# A nanobody against a cupin domain protein

The target is a cupin type-2 domain-containing protein from unclassified Alphaproteobacteria.

Target sequence: MRNKMMAAAAAAMVIAAGTALAQSGGVMAVSQGPNTQTYDIPPDSKPQTVIITTRAFKPGESASPHIHHGVELAEVISGTVEVYRKGQKPEIVKAGGSFLIPREAPHDARNIGTDDVQLAVTLVIDKGTAPRTPVDAAQLK

Starting nanobody, numbered sequentially along the chain: EVQLVESGGGVVQPGGSLRLSCVASRIDPRQSDIAWYRQTPGNQRDWLATIFDNGVTTYADSVKGRFTVSRDNAKNTVYLQMNSLRPEDTALYYCRDDDPDYWGQGTLVTVSS

A model of the two together, with the target as the first chain:
């Protein structure tokens, strides 16, 4: 009575392609799969403005270092972008992927591919504040 | 590298209007998002308005309803239409893109009776 059993339970790893990141400002990012990503955003007591826009980068171009007075949600429509955050390895995000930038977090993004990058960008920022605030590149180090 | 040149400043009475222009000085088509700022002596530059490459606009509360930003891509020009001007709108006005180190000379707007 010892030969038995062979329950072939494949332990499927459910780890989606997304990444949970520790961010300044207390935002936790969680992705659930290749076409669905979810993120938790801390509550905010100030009125917010939602801006839905696009960004395009030719090969080698970057957004330049900056912050937002709120969160940035970005989806890569086409191409490959490399995202830089202070104190972290660059994150490579391909078409169909997404990333979140927490409130006040210094960051940059660069097209590392040979094709144009197109991003769908949603900003949820404090009402009446600039959509982008440039910062010195040293803040990304 | 893109350089942006502001023009259209001048002296105007309270309640008057001016239109500022922001012209790209290079042929590079990288101008996607353009923002207007203003600065008074001894103060930081204040953000006023942004126009995105898709034509969406957003404004600081202090100018919403009085200022309108628009874009003419054929001329590589962004405009700031300033209506119902007040003495507190007296400032040096700048436009800029994604280059964090570039602040041109600006164009001076003086609102006085």
């Amino acid at each position: 009575m010892r030969n038995k059993m062979m329950a072939a339970a494949a332990a499927a790893m459910v780890i989606a392609a997304g990444t949970a990141l520790a961010q300044s400002g207390g935002v936790m990012a969680v992705s659930q799969g290749p076409n669905t990503q979810t993120y938790d955003i801390p509550p905010d007591s100030k009125p917010q403005t939602v801006i839905i826009t696009t960004r395009a980068f030719k090969p080698g171009e970057s957004a330049s270092p900056h912050i937002h007075h709120g969160v940035e949600l970005a989806e890569v429509i086409s191409g490959t972008v490399e995202v830089y955050r202070k104190g972290q390895k660059p994150e490579i995000v391909k078409a169909g992927g997404s990333f979140l930038i927490p409130r006040e977090a210094p960051h940059d993004a660069r097209n590392i591919g040979t094709d144009d990058v197109q991003l769908a960008v949603t900003l949820v920022i404090d009402k009446g504040t600039a959509p982008r605030t440039p910062v010195d590149a040293a803040q990304l180090k | 590298e893109v350089q942006l040149v502001e023009s259209g400043g001048g002296v105007v009475q309270p309640g008057g209007s001016l239109r500022l222009s922001c012209v790209a000085s290079r042929i590079d088509p990288r101008q996607s998002d353009i923002a207007w700022y203003r600065q008074t002596p001894g103060n930081q530059r204040d953000w006023l308005a942004t126009i995105f490459d898709n034509g969406v606009t957003t404004y600081a509360d202090s100018v919403k309803g009085r200022f309108t930003v628009s874009r003419d891509n054929a001329k590589n020009t962004v405009y700031l239409q300033m209506n119902s001007l007040r003495p507190e709108d007296t400032a040096l006005y700048y436009c800029r893109d994604d280059d964090p180190d570039y602040w041109g000379q600006g164009t001076l707007v003086t609102v006085s009776s």

All the structures and binding outcomes here come from computational prediction, and none has been measured.

## The surface around target Pro131 and Glu61

We begin in the binder's CDR2 with Thr58 to Arg, which underperforms the starting design in silico by a wide margin. Threonine rests against target Pro131, whereas with arginine the model cannot place the binder reliably. We have no new contacts to read, but a long, charged side chain may be a poor neighbor for that nonpolar ring. The starting design remains our reference, the best so far.

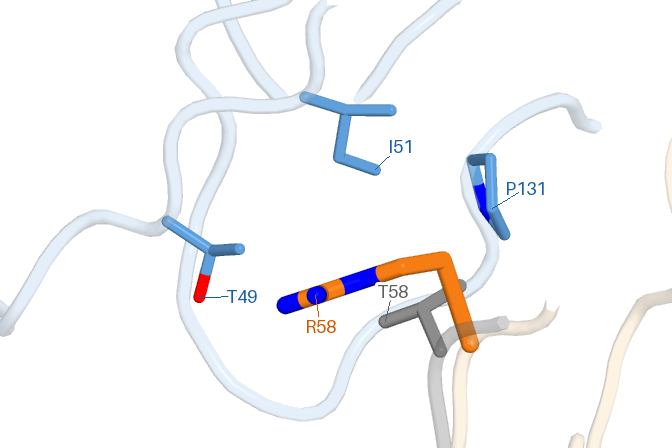
Thr58 to Arg with target Thr49, Ile51 and Pro131, showing the old side chain in gray, the new one in orange and the target's residues in blue. In every panel, a dashed line is a polar contact in that particular model; some don't hold up in repeat predictions, and the text doesn't count them.

The next step, Ser32 to Lys in CDR1, ranks about level with the reference. Serine has no consistent partner, while lysine reaches target Glu61 and forms a salt bridge. Meanwhile, binder Thr58 loses touch with target Pro131. A new charge pair need not bring a net gain, and we keep serine.

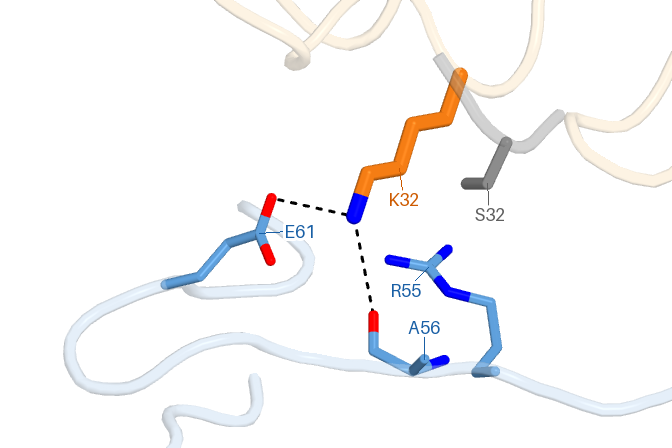
Ser32 to Lys with target Arg55, Ala56 and Glu61.

Back in CDR2, Phe52 to Met is predicted to strengthen binding. Phenylalanine lies against target Ile51, Thr53 and Pro131; methionine keeps Ile51 and Pro131 but leaves Thr53. The binder shifts, its Asp53 pairs with target Arg55, and its Asp98 and Asp101 meet target Pro134. Perhaps a flexible hydrophobic chain lets the neighboring loops settle in a way the rigid ring does not. This design becomes the reference.

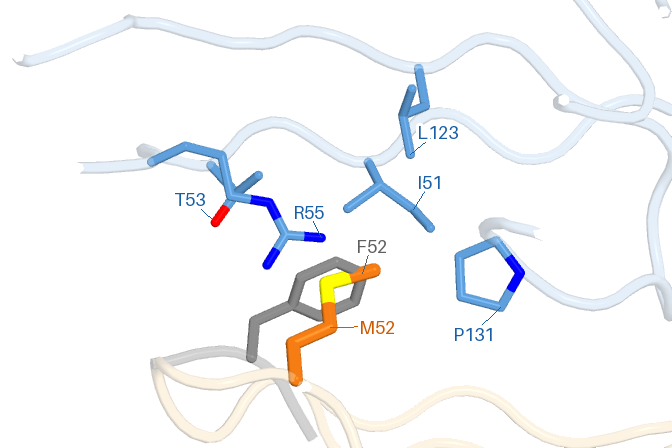
Phe52 to Met with target Ile51, Thr53, Arg55, Leu123 and Pro131.

## Target Arg55, Arg132 and the CDR1 loop

Now take Asp53 to Arg in CDR2, which leaves the ranking essentially unchanged. The salt bridge to target Arg55 is gone, and the new arginine leans on Arg55, close to both its positive charge and that of target Arg132. The pose adjusts, however: binder Asp33 switches from Arg55 to Arg132, and binder Pro100 settles on target Pro134 and Val135. These gains may offset the repulsion and some lost contacts elsewhere. Aspartate stays.

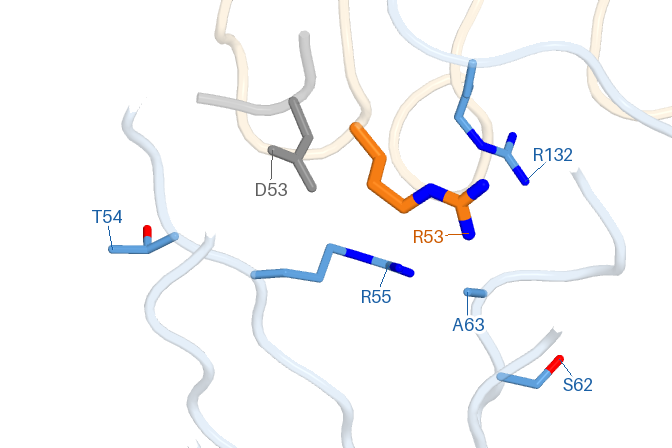
Asp53 to Arg with target Thr54, Arg55, Ser62, Ala63 and Arg132.

In CDR1, Asp33 to Asn ranks worse than the reference. Aspartate forms a salt bridge with target Arg55, while asparagine only grazes target Arg132. Since the two side chains are nearly the same shape, the negative charge is probably what matters, and we retain it.

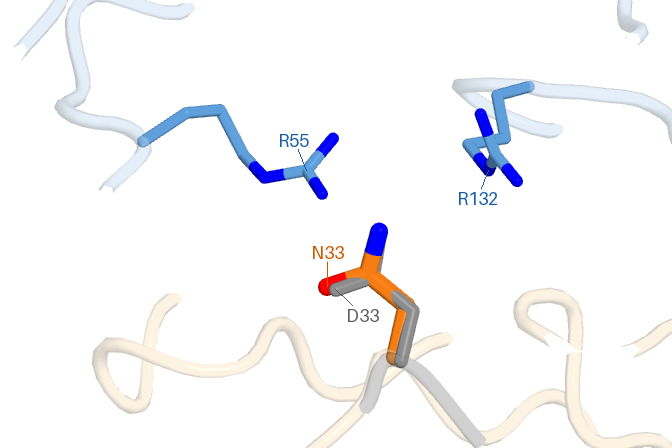
Asp33 to Asn with target Arg55 and Arg132.

Pro29 to Met, in the same loop, underperforms in silico. Neither residue makes lasting contact with the target, so the contacts offer no explanation. Proline restricts the backbone and may help shape CDR1. It stays in place.

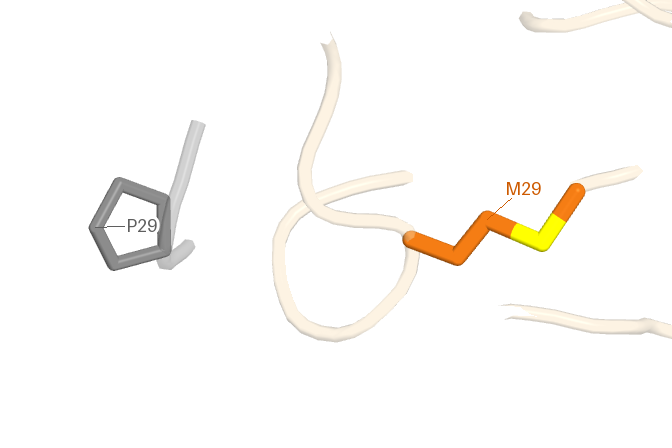
Pro29 to Met, with the old binder laid onto the new pose and no target residue near enough to draw.

## CDR3 along target Pro134 and Asp136

Moving to CDR3, we try Asp101 to Asn, and it outperforms the reference in silico. Aspartate sits against target Pro134, whereas asparagine hydrogen bonds to target Asp136. That makes chemical sense: an amide can donate a hydrogen bond to a carboxylate that would repel another acid.

The pose moves too. Binder Pro100 comes to lie on target Pro134 and Val135, and binder Asp98 trades target Arg132 and Pro134 for Ser64, to which binder Asp99 no longer hydrogen bonds. We carry Asn101 forward alongside Met52.

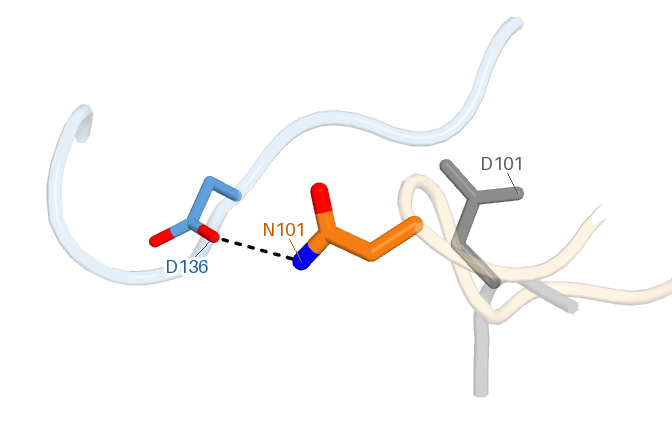
Asp101 to Asn with target Asp136, the old binder laid onto the new pose.

At the base of CDR3, Arg96 to Trp is predicted to weaken binding greatly. Arginine lies against target Pro134, and tryptophan touches both Pro134 and Arg132. But the binder is displaced: its Asn54 loses a hydrogen bond to the backbone of target Thr54, its Thr58 leaves target Ile51, and its salt bridges rearrange. The bulky ring seems to gain local contact at the expense of CDR2, so we keep arginine.

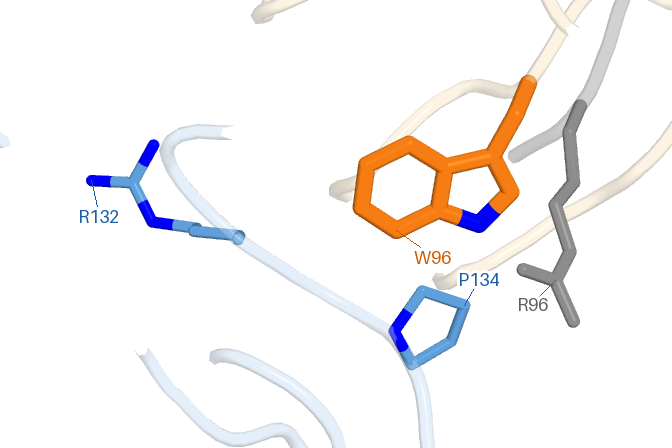
Arg96 to Trp with target Arg132 and Pro134.

## CDR2 against the target strand

With Asn54 to Ser in CDR2, predicted binding is about the same. Asparagine hydrogen bonds to target Thr53 and to the backbone of target Thr54. Serine keeps only the bond to Thr53, which suggests that a small polar group can suffice. The reference is unchanged.

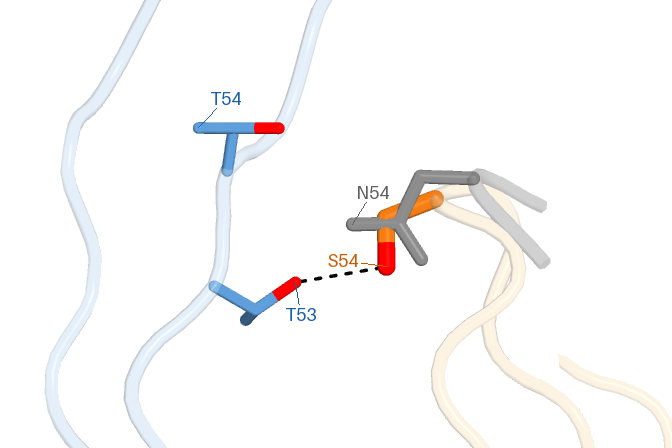
Asn54 to Ser with target Thr53 and Thr54.

At the same position, Asn54 to Ile ranks worse. Isoleucine has no side-chain donor or acceptor and merely brushes target Thr53 and Thr54. Binder Lys64 also ends up near the like-charged target Lys127. Taken with serine, this points to the hydrogen bond to Thr53 as the one worth preserving. Asparagine remains.

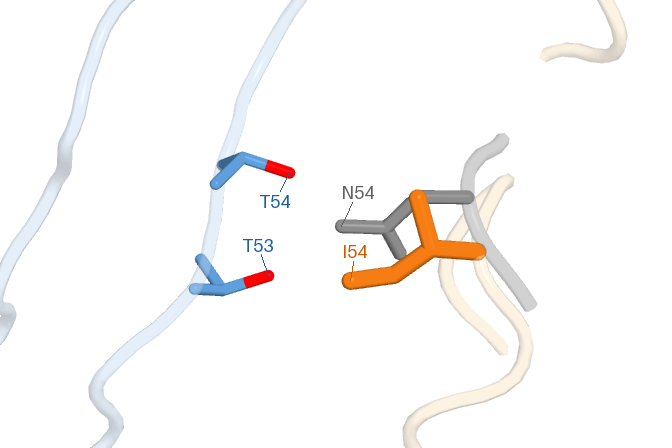
Asn54 to Ile with target Thr53 and Thr54.

Next door, the mutation Asp53 to His underperforms in silico. Histidine rests against target Arg55 but cannot replace aspartate's salt bridge. Arginine also gave up that bridge, though with a change of pose that may have compensated, and no such shift appears here. We stay with aspartate.

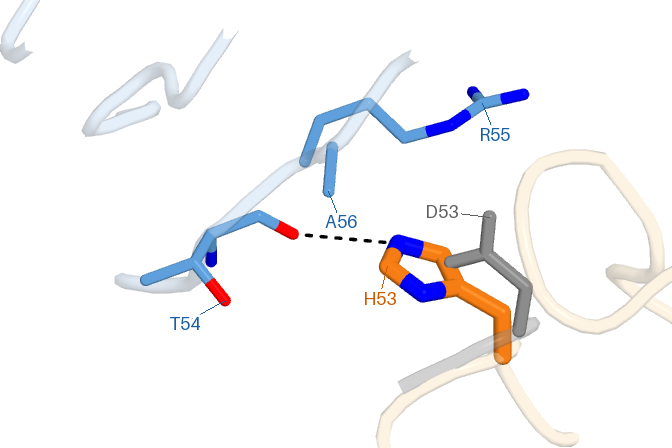
Asp53 to His with target Thr54, Arg55 and Ala56.

## The CDR3 loop and the edge of CDR2

Pro100 to Trp, in CDR3, is predicted to weaken binding. Proline fits against target Pro134 and Val135, while tryptophan finds no stable partner despite its large surface. Binder Asp98 moves from target Ser64 to Arg132 and Pro134, and binder Arg30 reaches target Glu61, apparently without making up the loss. Proline is retained.

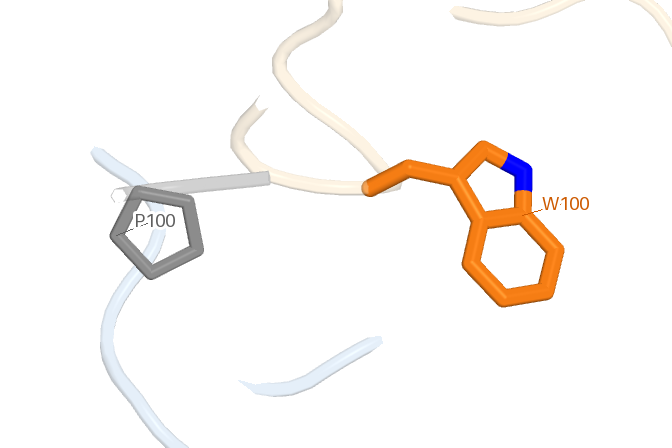
Pro100 to Trp, with the old binder laid onto the new pose and no target residue in range.

Asp97 to Glu, also in CDR3, performs on a par with the reference in silico. Both acids only skim target Pro134, so the extra length adds little. Binder Thr58 loses contact with target Ile51 at no evident cost. We leave Asp97 as it is.

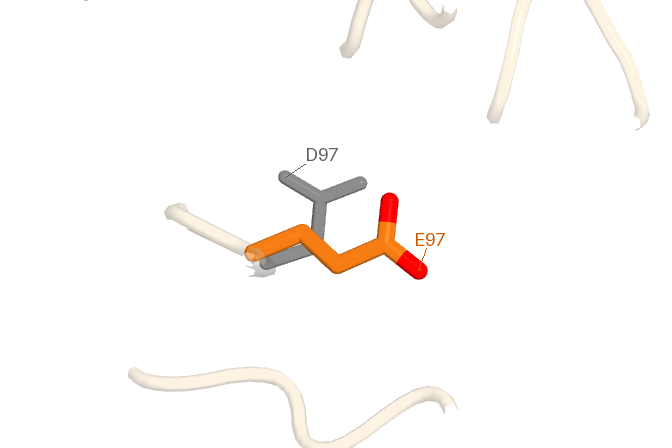
Asp97 to Glu, with no target residue close enough to show.

In CDR2, Val56 to Leu ranks neither better nor worse. Valine grazes target Thr53, and leucine extends that light touch to Ile51. Elsewhere, binder Asp33 gains a salt bridge with target Arg132 and binder Thr58 leaves Ile51. Position 56 looks peripheral, and valine stays.

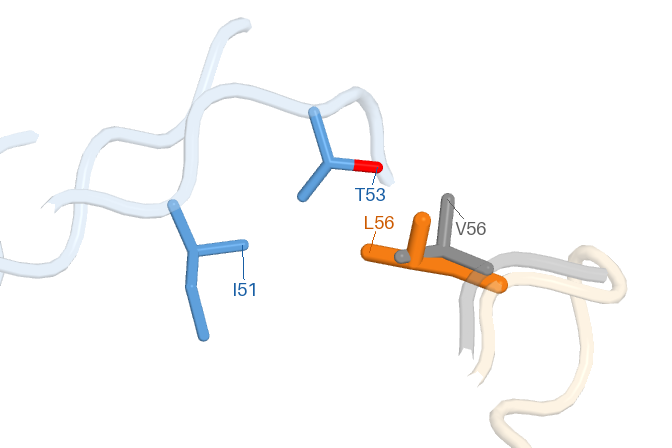
Val56 to Leu with target Ile51 and Thr53.

Returning to CDR3, Pro100 to Thr ranks far worse than the reference. Threonine fails to hold proline's contacts with target Pro134 and Val135, and the pose shifts. Binder Asn101 loses its hydrogen bond to target Asp136, even as binder Asp99 gains a backbone hydrogen bond with target Ser64 and a salt bridge with target Arg132. Threonine is small, so bulk alone cannot explain the losses at this position. We keep proline.

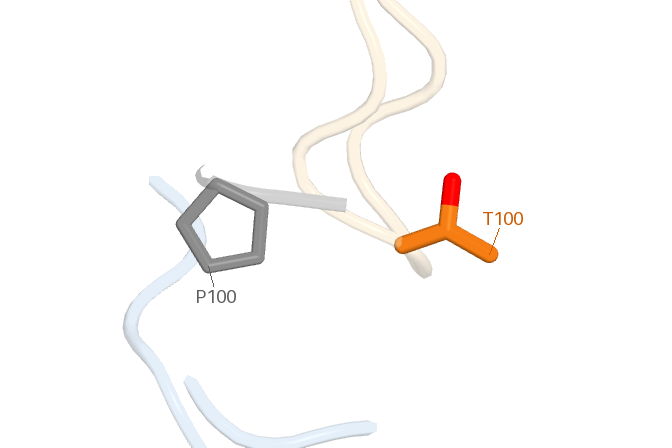
Pro100 to Thr, with the old binder laid onto the new pose and no target residue nearby to draw.

With Pro100 to Tyr, the design underperforms in silico. Tyrosine makes no sustained contact where proline meets target Pro134 and Val135. Again binder Asp99 engages target Ser64 and Arg132 while binder Asn101 lets go of target Asp136. All three replacements suggest that proline supplies both a compact nonpolar surface and a backbone shape suited to this site. The reference stands.

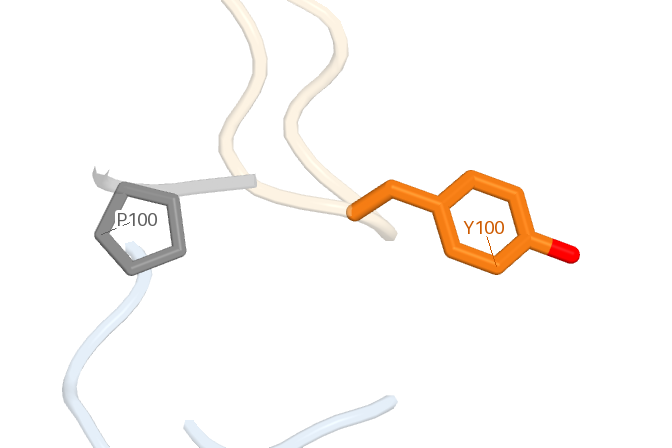
Pro100 to Tyr, with the old binder laid onto the new pose and no target residue close enough to include.

## Target Ser64 and the nearby arginines

The CDR3 mutation Asp98 to Asn outperforms the reference in silico. Both residues lie against target Ser64. Elsewhere, binder Asp33 swaps target Arg55 for Arg132, and binder Met52 and Thr58 leave target Ile51. These contacts do not clearly explain the gain. Asp98 has no salt bridge in the reference, so a neutral amide may simply be easier to accommodate in this acidic loop. Asn98 joins the reference.

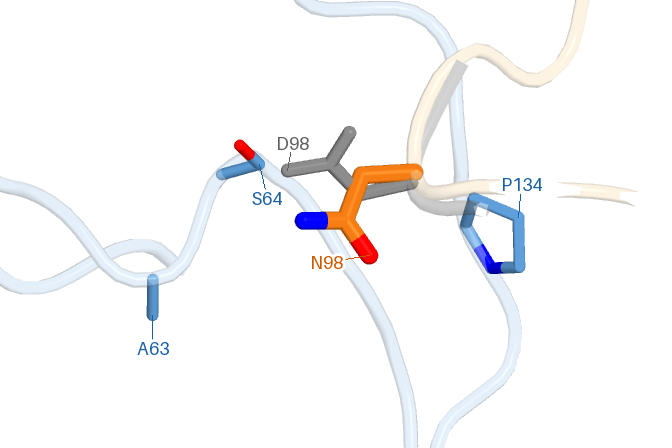
Asp98 to Asn with target Ala63, Ser64 and Pro134.

In CDR2, Asp53 to Ser is predicted to weaken binding. Aspartate's salt bridge to target Arg55 gives way to a faint touch. Binder Asp33 picks up a bridge to Arg55, and binder Asn98 hydrogen bonds to target Arg132, but this apparently falls short. As with histidine, the lost charge is the likely cost, and aspartate stays.

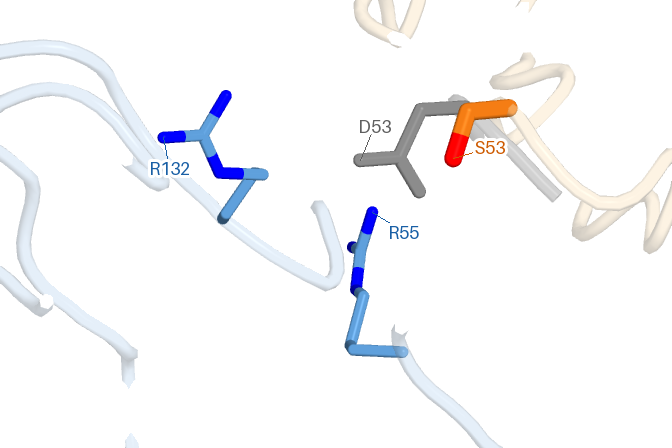
Asp53 to Ser with target Arg55 and Arg132.

## What this target asks of a binder

The best design overall carries Phe52 to Met, Asp98 to Asn and Asp101 to Asn. It ranks far better than the start, and its interface is predicted with confidence.

Final nanobody: EVQLVESGGGVVQPGGSLRLSCVASRIDPRQSDIAWYRQTPGNQRDWLATIMDNGVTTYADSVKGRFTVSRDNAKNTVYLQMNSLRPEDTALYYCRDNDPNYWGQGTLVTVSS

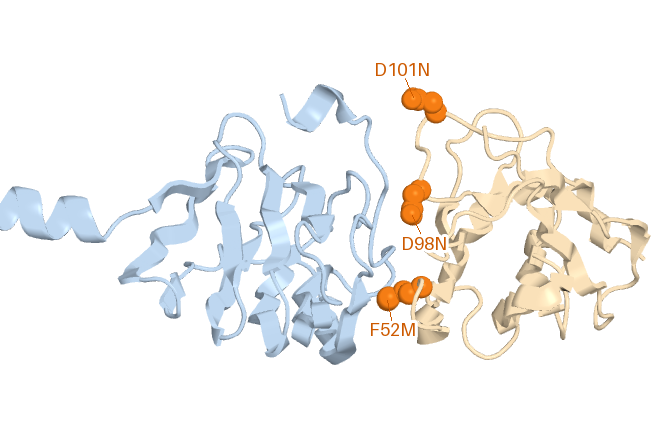
The whole final complex, with the target in pale blue, the binder in pale orange and the side chains that differ from the start as orange spheres.

The predictions favor close, largely nonpolar contact around target Pro131, supplied by binder Thr50, Met52 and Thr58 and by framework Trp47, which covers the target from Gly128 to Pro131. Trp47 and Thr50 are never varied, so their role rests on the modelled structure alone. Flexible methionine is preferred to phenylalanine at binder position 52.

Along the target strand and its neighboring loop, the models favor acids facing the arginines: binder Asp53 with target Arg55, and binder Asp33 with target Arg132. Arginine at 53 breaks even, but in a shifted pose. Binder position 54 is best served by a small hydrogen-bonding residue, asparagine or serine, for target Thr53.

In CDR3, the predictions favor Arg96 against target Pro134, Pro100 along target Pro134 to Asp136, and neutral amides at 98 and 101, facing target Ser64 and Asp136 respectively. They argue against arginine at binder position 58, tryptophan at 96, isoleucine at 54, neutralizing Asp33 or Asp53, and replacing Pro100 or Pro29. The changes tried at 32, 56 and 97 make little predicted difference.